Reshaping a nanobody at the surface of a bacterial peptidase

The nanobody covers a largely helical patch on its target, a bacterial peptidase. One helical stretch offers a phenylalanine, a leucine and accessible backbone groups. Another presents a row of acidic side chains, followed by a histidine and a small alanine.

Target sequence: MIKTFKHKGLEKLFELDDRSGIQPKHAEKLLDILDRLHASSQVEDMRYPGSRLHQLKGDRKNEWSVKVSGNWRVTFQFEDGNAYVVDYEDYH

Starting nanobody: QLQLVESGGGLVQAGGSMRLSCAASGTGRMRVTGWHRQAPGKQRELVAKIMGILTDYDDSVKGRFTISRDNTKNTVYLQMNSLKVEDTAVYYCAASLGPGVPNYYWGQGTQVTVSS

Here is the predicted structure of the unmutated complex.
């Protein structure tokens, strides 16, 4: 289950379908990702076709990343069936 | 603006089975969806709820009823097995656009009658 968000616009999207804090073109994909993450019991549940699930390196080695579109990613920590610090960011 | 349409209700003998369907149209996604029922002279009560694969059931229907979802058809189902006369009610589909959204969209209801 998702427990915490870092990105407030993403939290409003997930909780309320309030799309004001994210790019409108990503809204449907973000909801697909978030609803799957919320239903996940282990991080490998996020390894679906096109997700490019991978663990980050260095200071962020406790975080995982899945692809939204282009360089955009959803990142999160995952522990004991729960997701934390869920964020939405542009990697370049 | 979701519009919800229930189908599948009718008359069934006790011990029998029935499957209800709830199809959504309009704008928005059914993210939190549930079935409620209202027997004559009683208040409407939650029967089953689903969000993604997370399900919750009223104790009176656990092991007998199963809620499921088909995202490709934007449709939610209630499979009712081992039906009892006390399951007789109007069954309503309800949906919300998110877990923090207080407003629910409601269908018109479908009658389920279980005869002995």
């Amino acid at each position: 289950m998702i427990k915490t968000f870092k990105h407030k616009g993403l939290e409003k999207l997930f909780e309320l379908d309030d799309r004001s804090g994210i790019q409108p073109k990503h809204a449907e994909k973000l909801l697909d990702i978030l609803d799957r993450l919320h239903a996940s019991s282990q991080v490998e549940d996020m390894r679906y076709p096109g997700s490019r699930l991978h663990q980050l390196k260095g200071d962020r080695k406790n975080e995982w990343s899945v692809k939204v579109s282009g360089n955009w990613r959803v990142t999160f920590q995952f522990e004991d069936g729960n997701a934390y610090v869920v964020d939405y960011e542009d990697y370049h | 603006q979701l519009q919800l349409v229930e189908s599948g209700g009718g008359l069934v003998q006790a011990g029998g089975s029935m499957r209800l369907s709830c199809a959504a149209s309009g704008t928005g996604r059914m993210r939190v969806t549930g079935w409620h029922r209202q027997a004559p002279g009683k208040q409407r009560e939650l029967v089953a709820k689903i969000m993604g694969i997370l399900t919750d059931y009223d104790d009176s229907v656990k092991g007998r009823f199963t809620i499921s979802r088909d995202n490709t058809k934007n449709t939610v189902y209630l499979q009712m097995n081992s039906l009892k006369v006390e399951d007789t009610a109007v069954y309503y589909c309800a949906a919300s656009l998110g877990p923090g959204v207080p407003n629910y969209y409601w269908g018109q209801g479908t009658q389920v009658t279980v005869s002995s």

All structures and binding effects described here are computed estimates, which only experiments could confirm. Residues are numbered sequentially along each chain, without an antibody numbering scheme.

In the starting binder, Arg29 of CDR1 forms salt bridges with target Glu28 and Asp32, and Arg31 forms one with target Asp35. In CDR2, Met51 rests against target Phe14 and His38, and Ile53 against target Ala39. CDR3 runs along the target from Phe14 to Asp17. Each step modifies the baseline, meaning the best design so far, and is judged against it.

1. Per the model, p.Pro99Lys probably impairs recognition of the target. In the baseline, Pro99 of CDR3 lies against target Phe14 and Glu15. The lysine variant cannot be placed reliably on the target, so its contacts are unknown. A flexible, charged side chain may be a poor substitute for a compact ring that also restrains the loop. Pro99 stays.

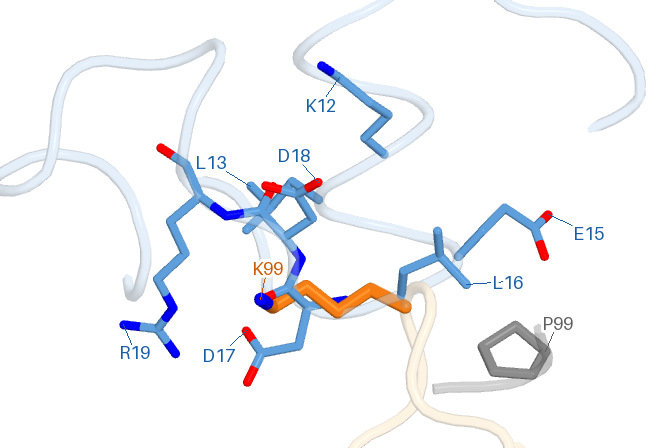
The p.Pro99Lys variant laid onto the earlier pose, with the old side chain in gray, the new one in orange and target residues, including Glu15 and Leu16, in blue. Dashes in these pictures mark polar contacts in a single prediction; only those that persist from model to model count as bonds in the text.

2. All told, the p.Leu54Ser variant is predicted to bind about as well as the baseline. Leu54 of CDR2 only grazes target His38, while the serine settles against target Ala39. Binder Gly100, already bonded backbone to backbone with target Glu15, gains a second hydrogen bond to that residue. The leucine's bulk seems to matter little in this setting, and the baseline is unchanged.

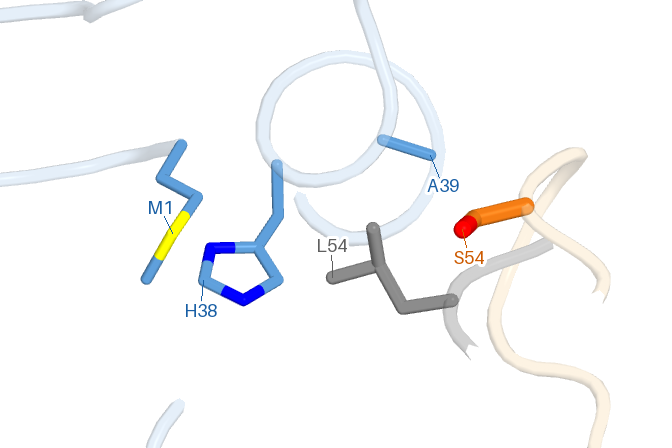
The p.Leu54Ser substitution beside target Met1, His38 and Ala39.

3. For the binder carrying p.Ile53Val/p.Gly98Val, the modelled association is disfavored relative to the baseline. Beforehand, Ile53 of CDR2 contacts target Ala39, and Gly98 of CDR3 brushes target Phe14 and Glu15. No dependable arrangement emerges for the variant. Valine shortens the first side chain and may crowd the second site, but the two effects cannot be separated. Neither substitution is kept.

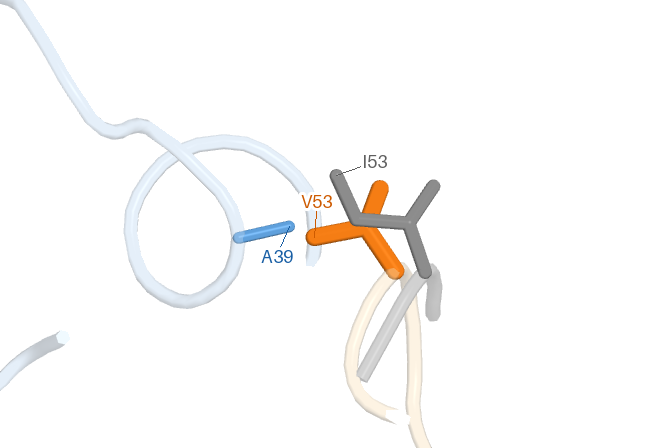
The p.Ile53Val substitution near target Ala39, with the variant laid onto the earlier pose.

4. With p.Leu97Pro installed, the nanobody is expected to be a superior binder. Both the old and the new CDR3 residue lean on target Asp17. Elsewhere, binder Leu54 reaches target Ala39, and Gly100 gains its second hydrogen bond to target Glu15. Similar contacts bring no benefit in step 2, so they are an incomplete explanation. Proline may also hold the loop nearer its bound shape. This variant becomes the baseline.

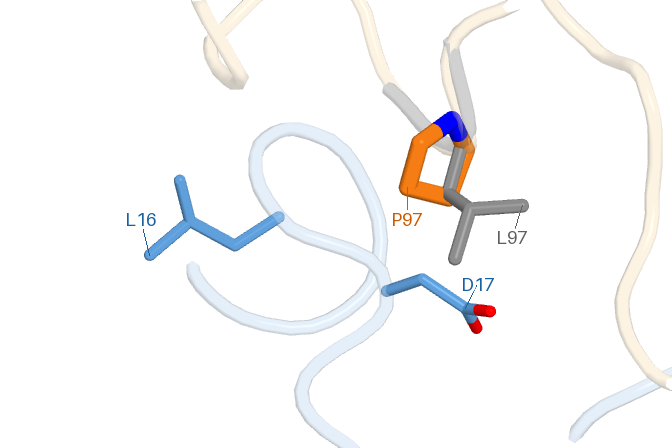
The p.Leu97Pro substitution beside target Leu16 and Asp17.

5. The p.Gly52Phe variant outperforms the baseline in the prediction. Gly52 of CDR2 has no lasting contact with the target, whereas phenylalanine lies against target Arg36 and Ala39. An aromatic ring can cover both an alanine methyl group and the hydrocarbon stem of an arginine, which plausibly outweighs the lost contact between binder Pro97 and target Asp17. Phe52 is carried forward with Pro97.

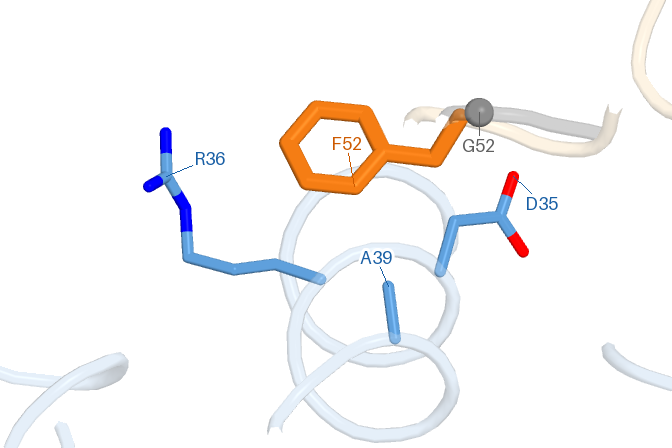
The p.Gly52Phe substitution with target Asp35, Arg36 and Ala39.

6. For p.Pro99Tyr, the computed result is a large regression from the baseline. Where proline contacts target Phe14 and Glu15, tyrosine makes backbone hydrogen bonds with both and touches Phe14, Asp35 and His38. Binder Arg31 also gains a hydrogen bond to the backbone of target Leu13. However, binder Met51 loses target Phe14, and binder Phe52 loses target Ala39. The large ring appears to intrude on surface that CDR2 already uses, so its new contacts may come at its neighbors' expense. Pro99 is retained.

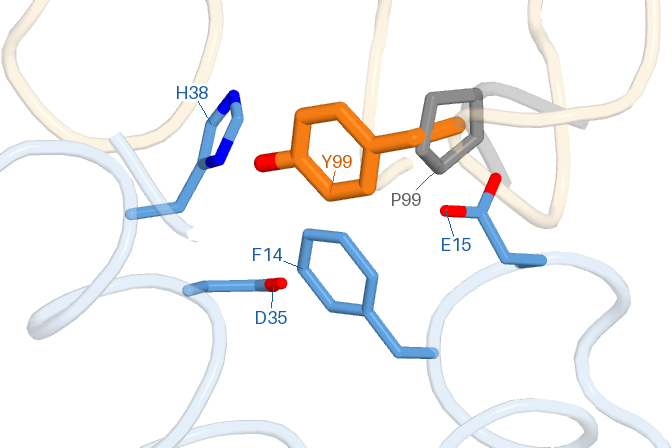
The p.Pro99Tyr substitution among target Phe14, Glu15, Asp35 and His38.

7. Per the model, p.Arg31Ser/p.Leu54Ile probably impairs recognition severely. Besides pairing with target Asp35, binder Arg31 donates a hydrogen bond to the backbone of target Phe14 and lies against Phe14 and Leu31. Binder Leu54 contacts target His38 and Ala39. The variant has no trustworthy bound structure. Serine lacks arginine's reach and charge, making it a likely cause, although this pair does not isolate it. Both substitutions are dropped.

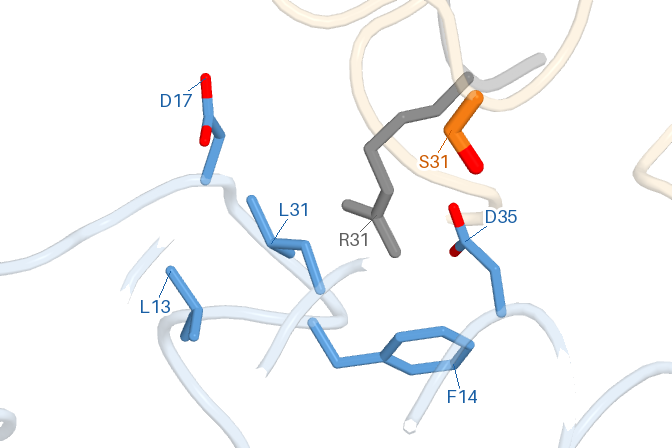
The p.Arg31Ser substitution with target residues including Phe14, Leu31 and Asp35.

8. All told, the p.Leu54Ser/p.Val101Ile variant is predicted to bind more weakly. At binder position 54, contact with target His38 and Ala39 dwindles to a light touch on Ala39. In CDR3, Ile101 meets target Leu16 just as valine does. Since Ser54 is tolerated in step 2, either the leucine matters more in the present baseline or the larger isoleucine fits less well, and both may contribute. The baseline stands.

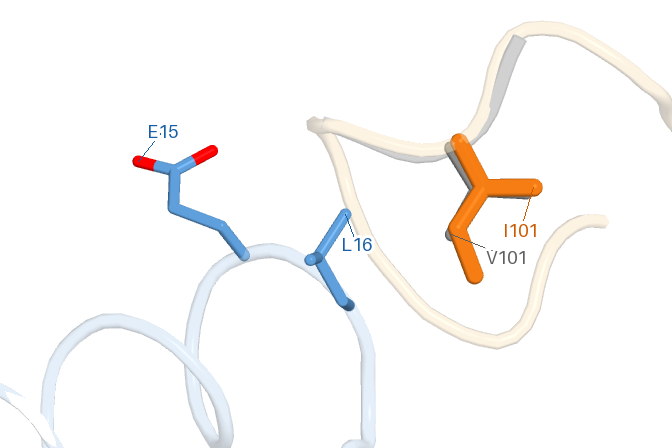
The p.Val101Ile substitution beside target Glu15 and Leu16.

9. For the binder carrying p.Met51Leu, the computed association is on par with the baseline. Methionine at this CDR2 position rests on target Phe14 and His38, while the shorter, branched leucine only skims target Asp35 and His38. Losing that packing has no evident cost, which suggests that it contributes little. The substitution is not adopted at this step.

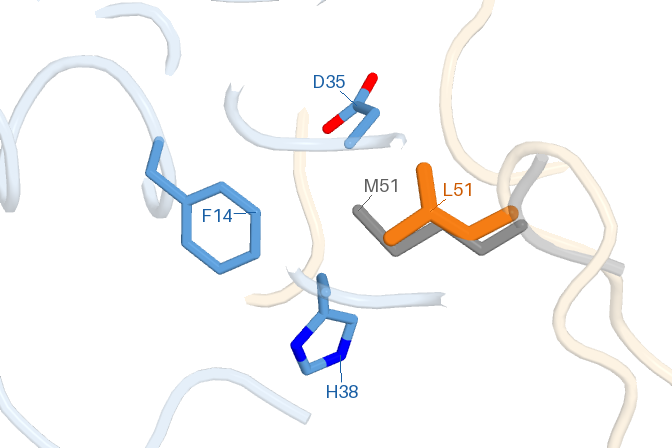
The p.Met51Leu substitution with target Phe14, Asp35 and His38.

10. With p.Arg29Glu/p.Met51Leu installed, the nanobody is expected to be an inferior binder. Arg29 pairs with target Glu28 and Asp32, bonds to the Glu28 backbone and contacts target Leu31. Glutamate trades these for a salt bridge with target Arg19 and sits near the like charge of Glu28. Binder Arg31 loses its packing against target Phe14, although Pro97 regains target Asp17. Leu51 behaves as in step 9, where it is neutral, so the charge reversal is the probable cause. The pair is discarded.

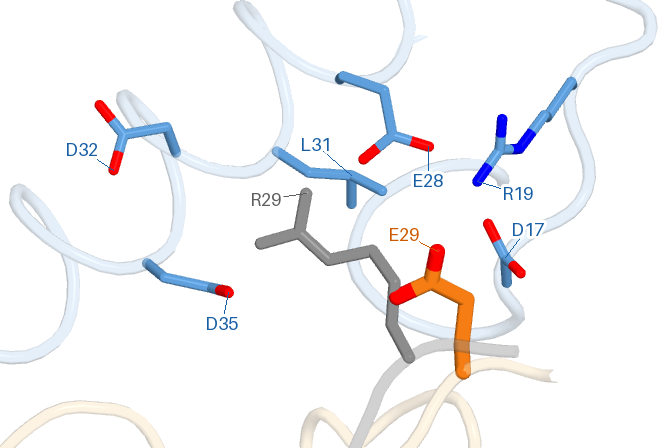
The p.Arg29Glu substitution with target residues including Arg19, Glu28 and Asp32.

11. The substitution set p.Met51Leu/p.Ile53Thr is predicted to outperform the baseline. Binder position 51 shifts from target Phe14 and His38 onto Asp35. Thr53, like the isoleucine in this baseline, hardly reaches target Ala39, and binder Arg29 loses its hydrogen bond to the backbone of target Glu28. Because Leu51 alone is neutral, the gain seems to require threonine, by itself or together with leucine. The contacts do not explain why, though a polar side chain may suit a largely exposed site. Both substitutions enter the baseline.

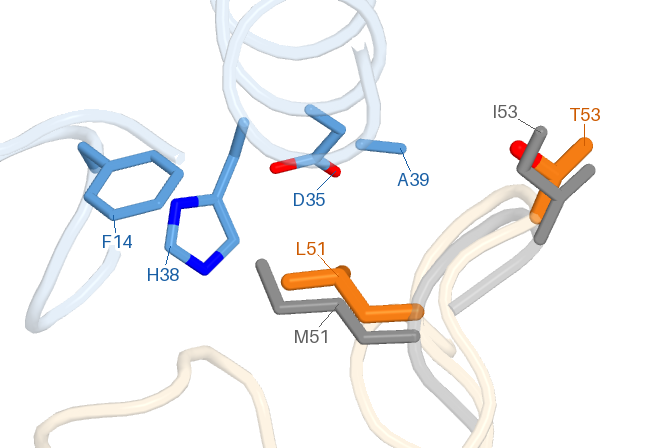
The p.Met51Leu/p.Ile53Thr pair with target Phe14, Asp35, His38 and Ala39.

12. For p.Val101Thr, the prediction is essentially no change from the baseline. Threonine has nearly the same branched shape as valine and preserves the CDR3 contact with target Leu16. Shape may therefore count for more here than a wholly nonpolar surface. Val101 remains.

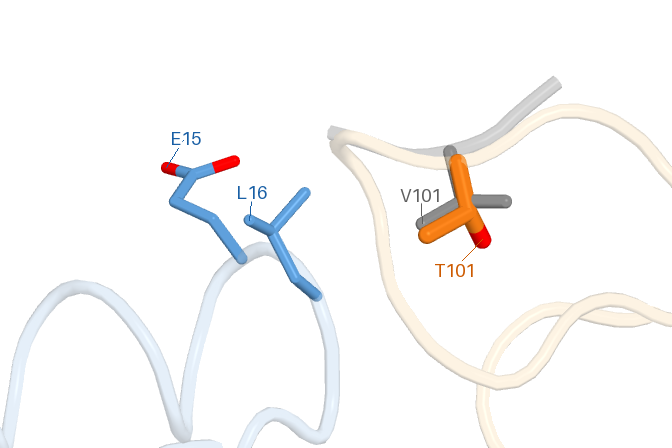
The p.Val101Thr substitution beside target Glu15 and Leu16.

13. Per the model, p.Arg31Lys/p.Leu51Thr probably weakens recognition greatly. In the baseline, both binder residues meet target Asp35, Arg31 by a salt bridge and Leu51 by packing. The variant finds no convincing placement. Lysine keeps the positive charge but lacks the broad guanidinium group that can bond to Asp35 and the target Phe14 backbone at once. The smaller, polar Thr51 could also be responsible. Neither is kept.

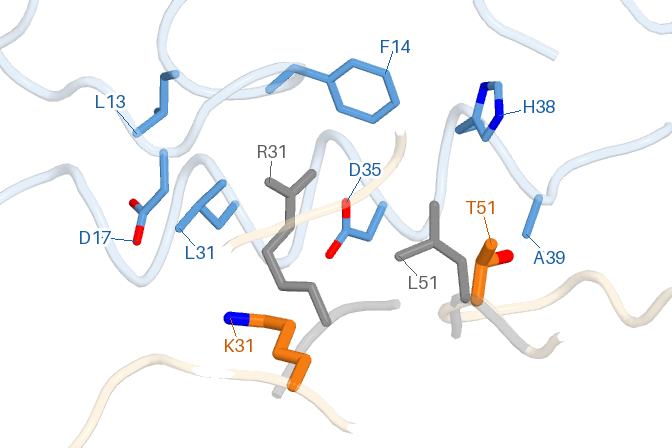
The p.Arg31Lys/p.Leu51Thr variant laid onto the earlier pose, with target residues including Phe14, Leu31, Asp35 and His38.

14. All told, the p.Leu54Ile variant binds more weakly in the model. Leu54 contacts target Ala39, and isoleucine adds target His38, but binder Leu51 loses its hold on target Asp35. Branching closer to the backbone may nudge CDR2 out of its preferred fit, even as the substituted residue touches more of the target. Leu54 stays.

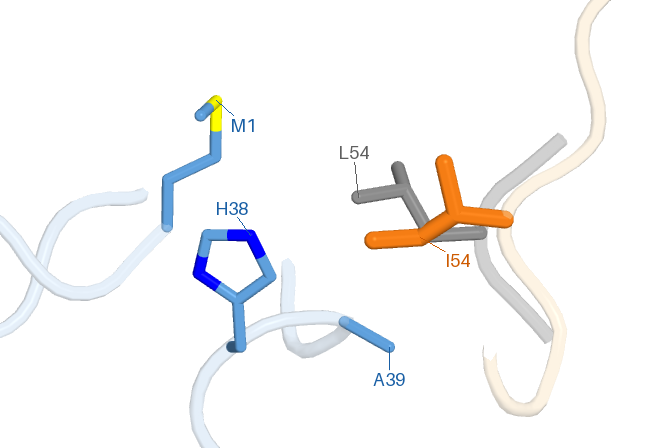
The p.Leu54Ile substitution near target Met1, His38 and Ala39.

15. For the binder carrying p.Gly98Phe, the predicted association is strongly disfavored. Glycine sits at the fringe of target Phe14 and Glu15, whereas phenylalanine lies on target Leu16 and Asp17. Binder Val101 loses Leu16, and Gly100 loses its second hydrogen bond to Glu15, although binder Leu51 picks up target His38. The ring seems to displace its CDR3 neighbors, and the loop may also need glycine's backbone freedom. Gly98 is retained.

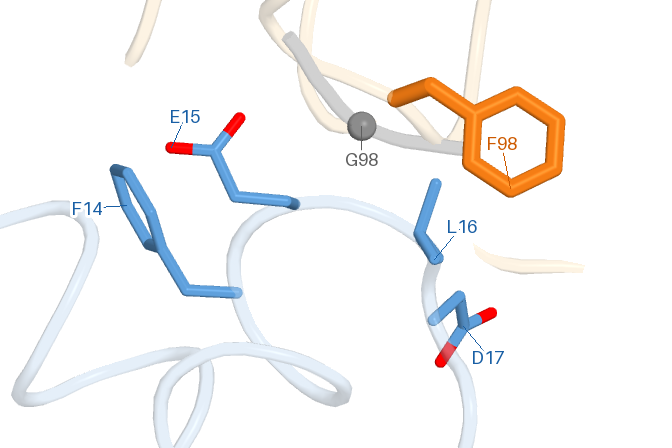
The p.Gly98Phe substitution along target Phe14, Glu15, Leu16 and Asp17.

16. With p.Arg31Ile installed, the nanobody is expected to be a far inferior binder. No reliable complex is obtained, and isoleucine's side chain can supply neither the salt bridge to target Asp35 nor the hydrogen bond to the target Phe14 backbone. This single substitution isolates the importance of binder Arg31 and agrees with steps 7 and 13. The baseline keeps its arginine.

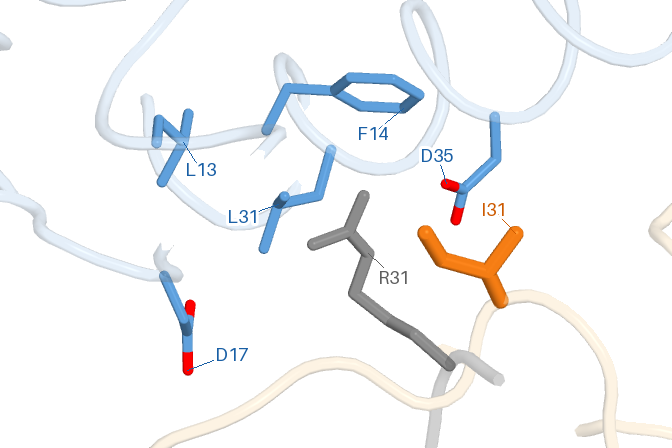
The p.Arg31Ile substitution with target residues including Phe14, Leu31 and Asp35.

The best design overall comes from step 11 and carries p.Met51Leu/p.Gly52Phe/p.Ile53Thr/p.Leu97Pro. It is predicted to bind far better than the starting nanobody, and its interface is modelled with confidence.

Final nanobody: QLQLVESGGGLVQAGGSMRLSCAASGTGRMRVTGWHRQAPGKQRELVAKILFTLTDYDDSVKGRFTISRDNTKNTVYLQMNSLKVEDTAVYYCAASPGPGVPNYYWGQGTQVTVSS

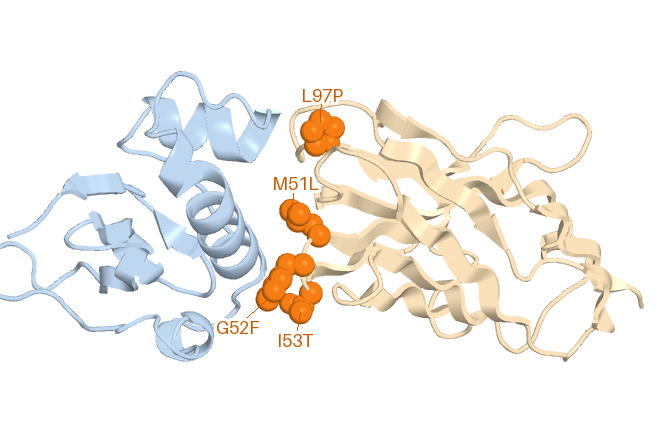
The whole final complex, with the target in pale blue, the binder in pale orange and the side chains that differ from the start as orange spheres.

Against this target, the predictions favor two CDR1 arginines facing the acidic helix. Binder Arg29 pairs with target Glu28 and Asp32, while Arg31 links target Asp35 to the Phe14 backbone. An acidic residue at position 29 is disfavored, and every variant lacking Arg31 fares much worse, including the one that retains its charge.

In CDR2, the predictions favor an aromatic residue at position 52, where phenylalanine covers target Asp35, Arg36 and Ala39 in the final complex. Leu51 and the small, polar Thr53 do well as a pair, and leucine is preferred to isoleucine at position 54, beside target Ala39.

In CDR3, they favor a compact loop with prolines at 97 and 99, glycine at 98, and the Gly100 backbone bonded to target Glu15. A small branched residue at 101, either valine or threonine, suits target Leu16. The changes to avoid in this loop are lysine at 99 and bulky rings at 98 or 99, which gain contacts in the models while stripping them from other binder residues.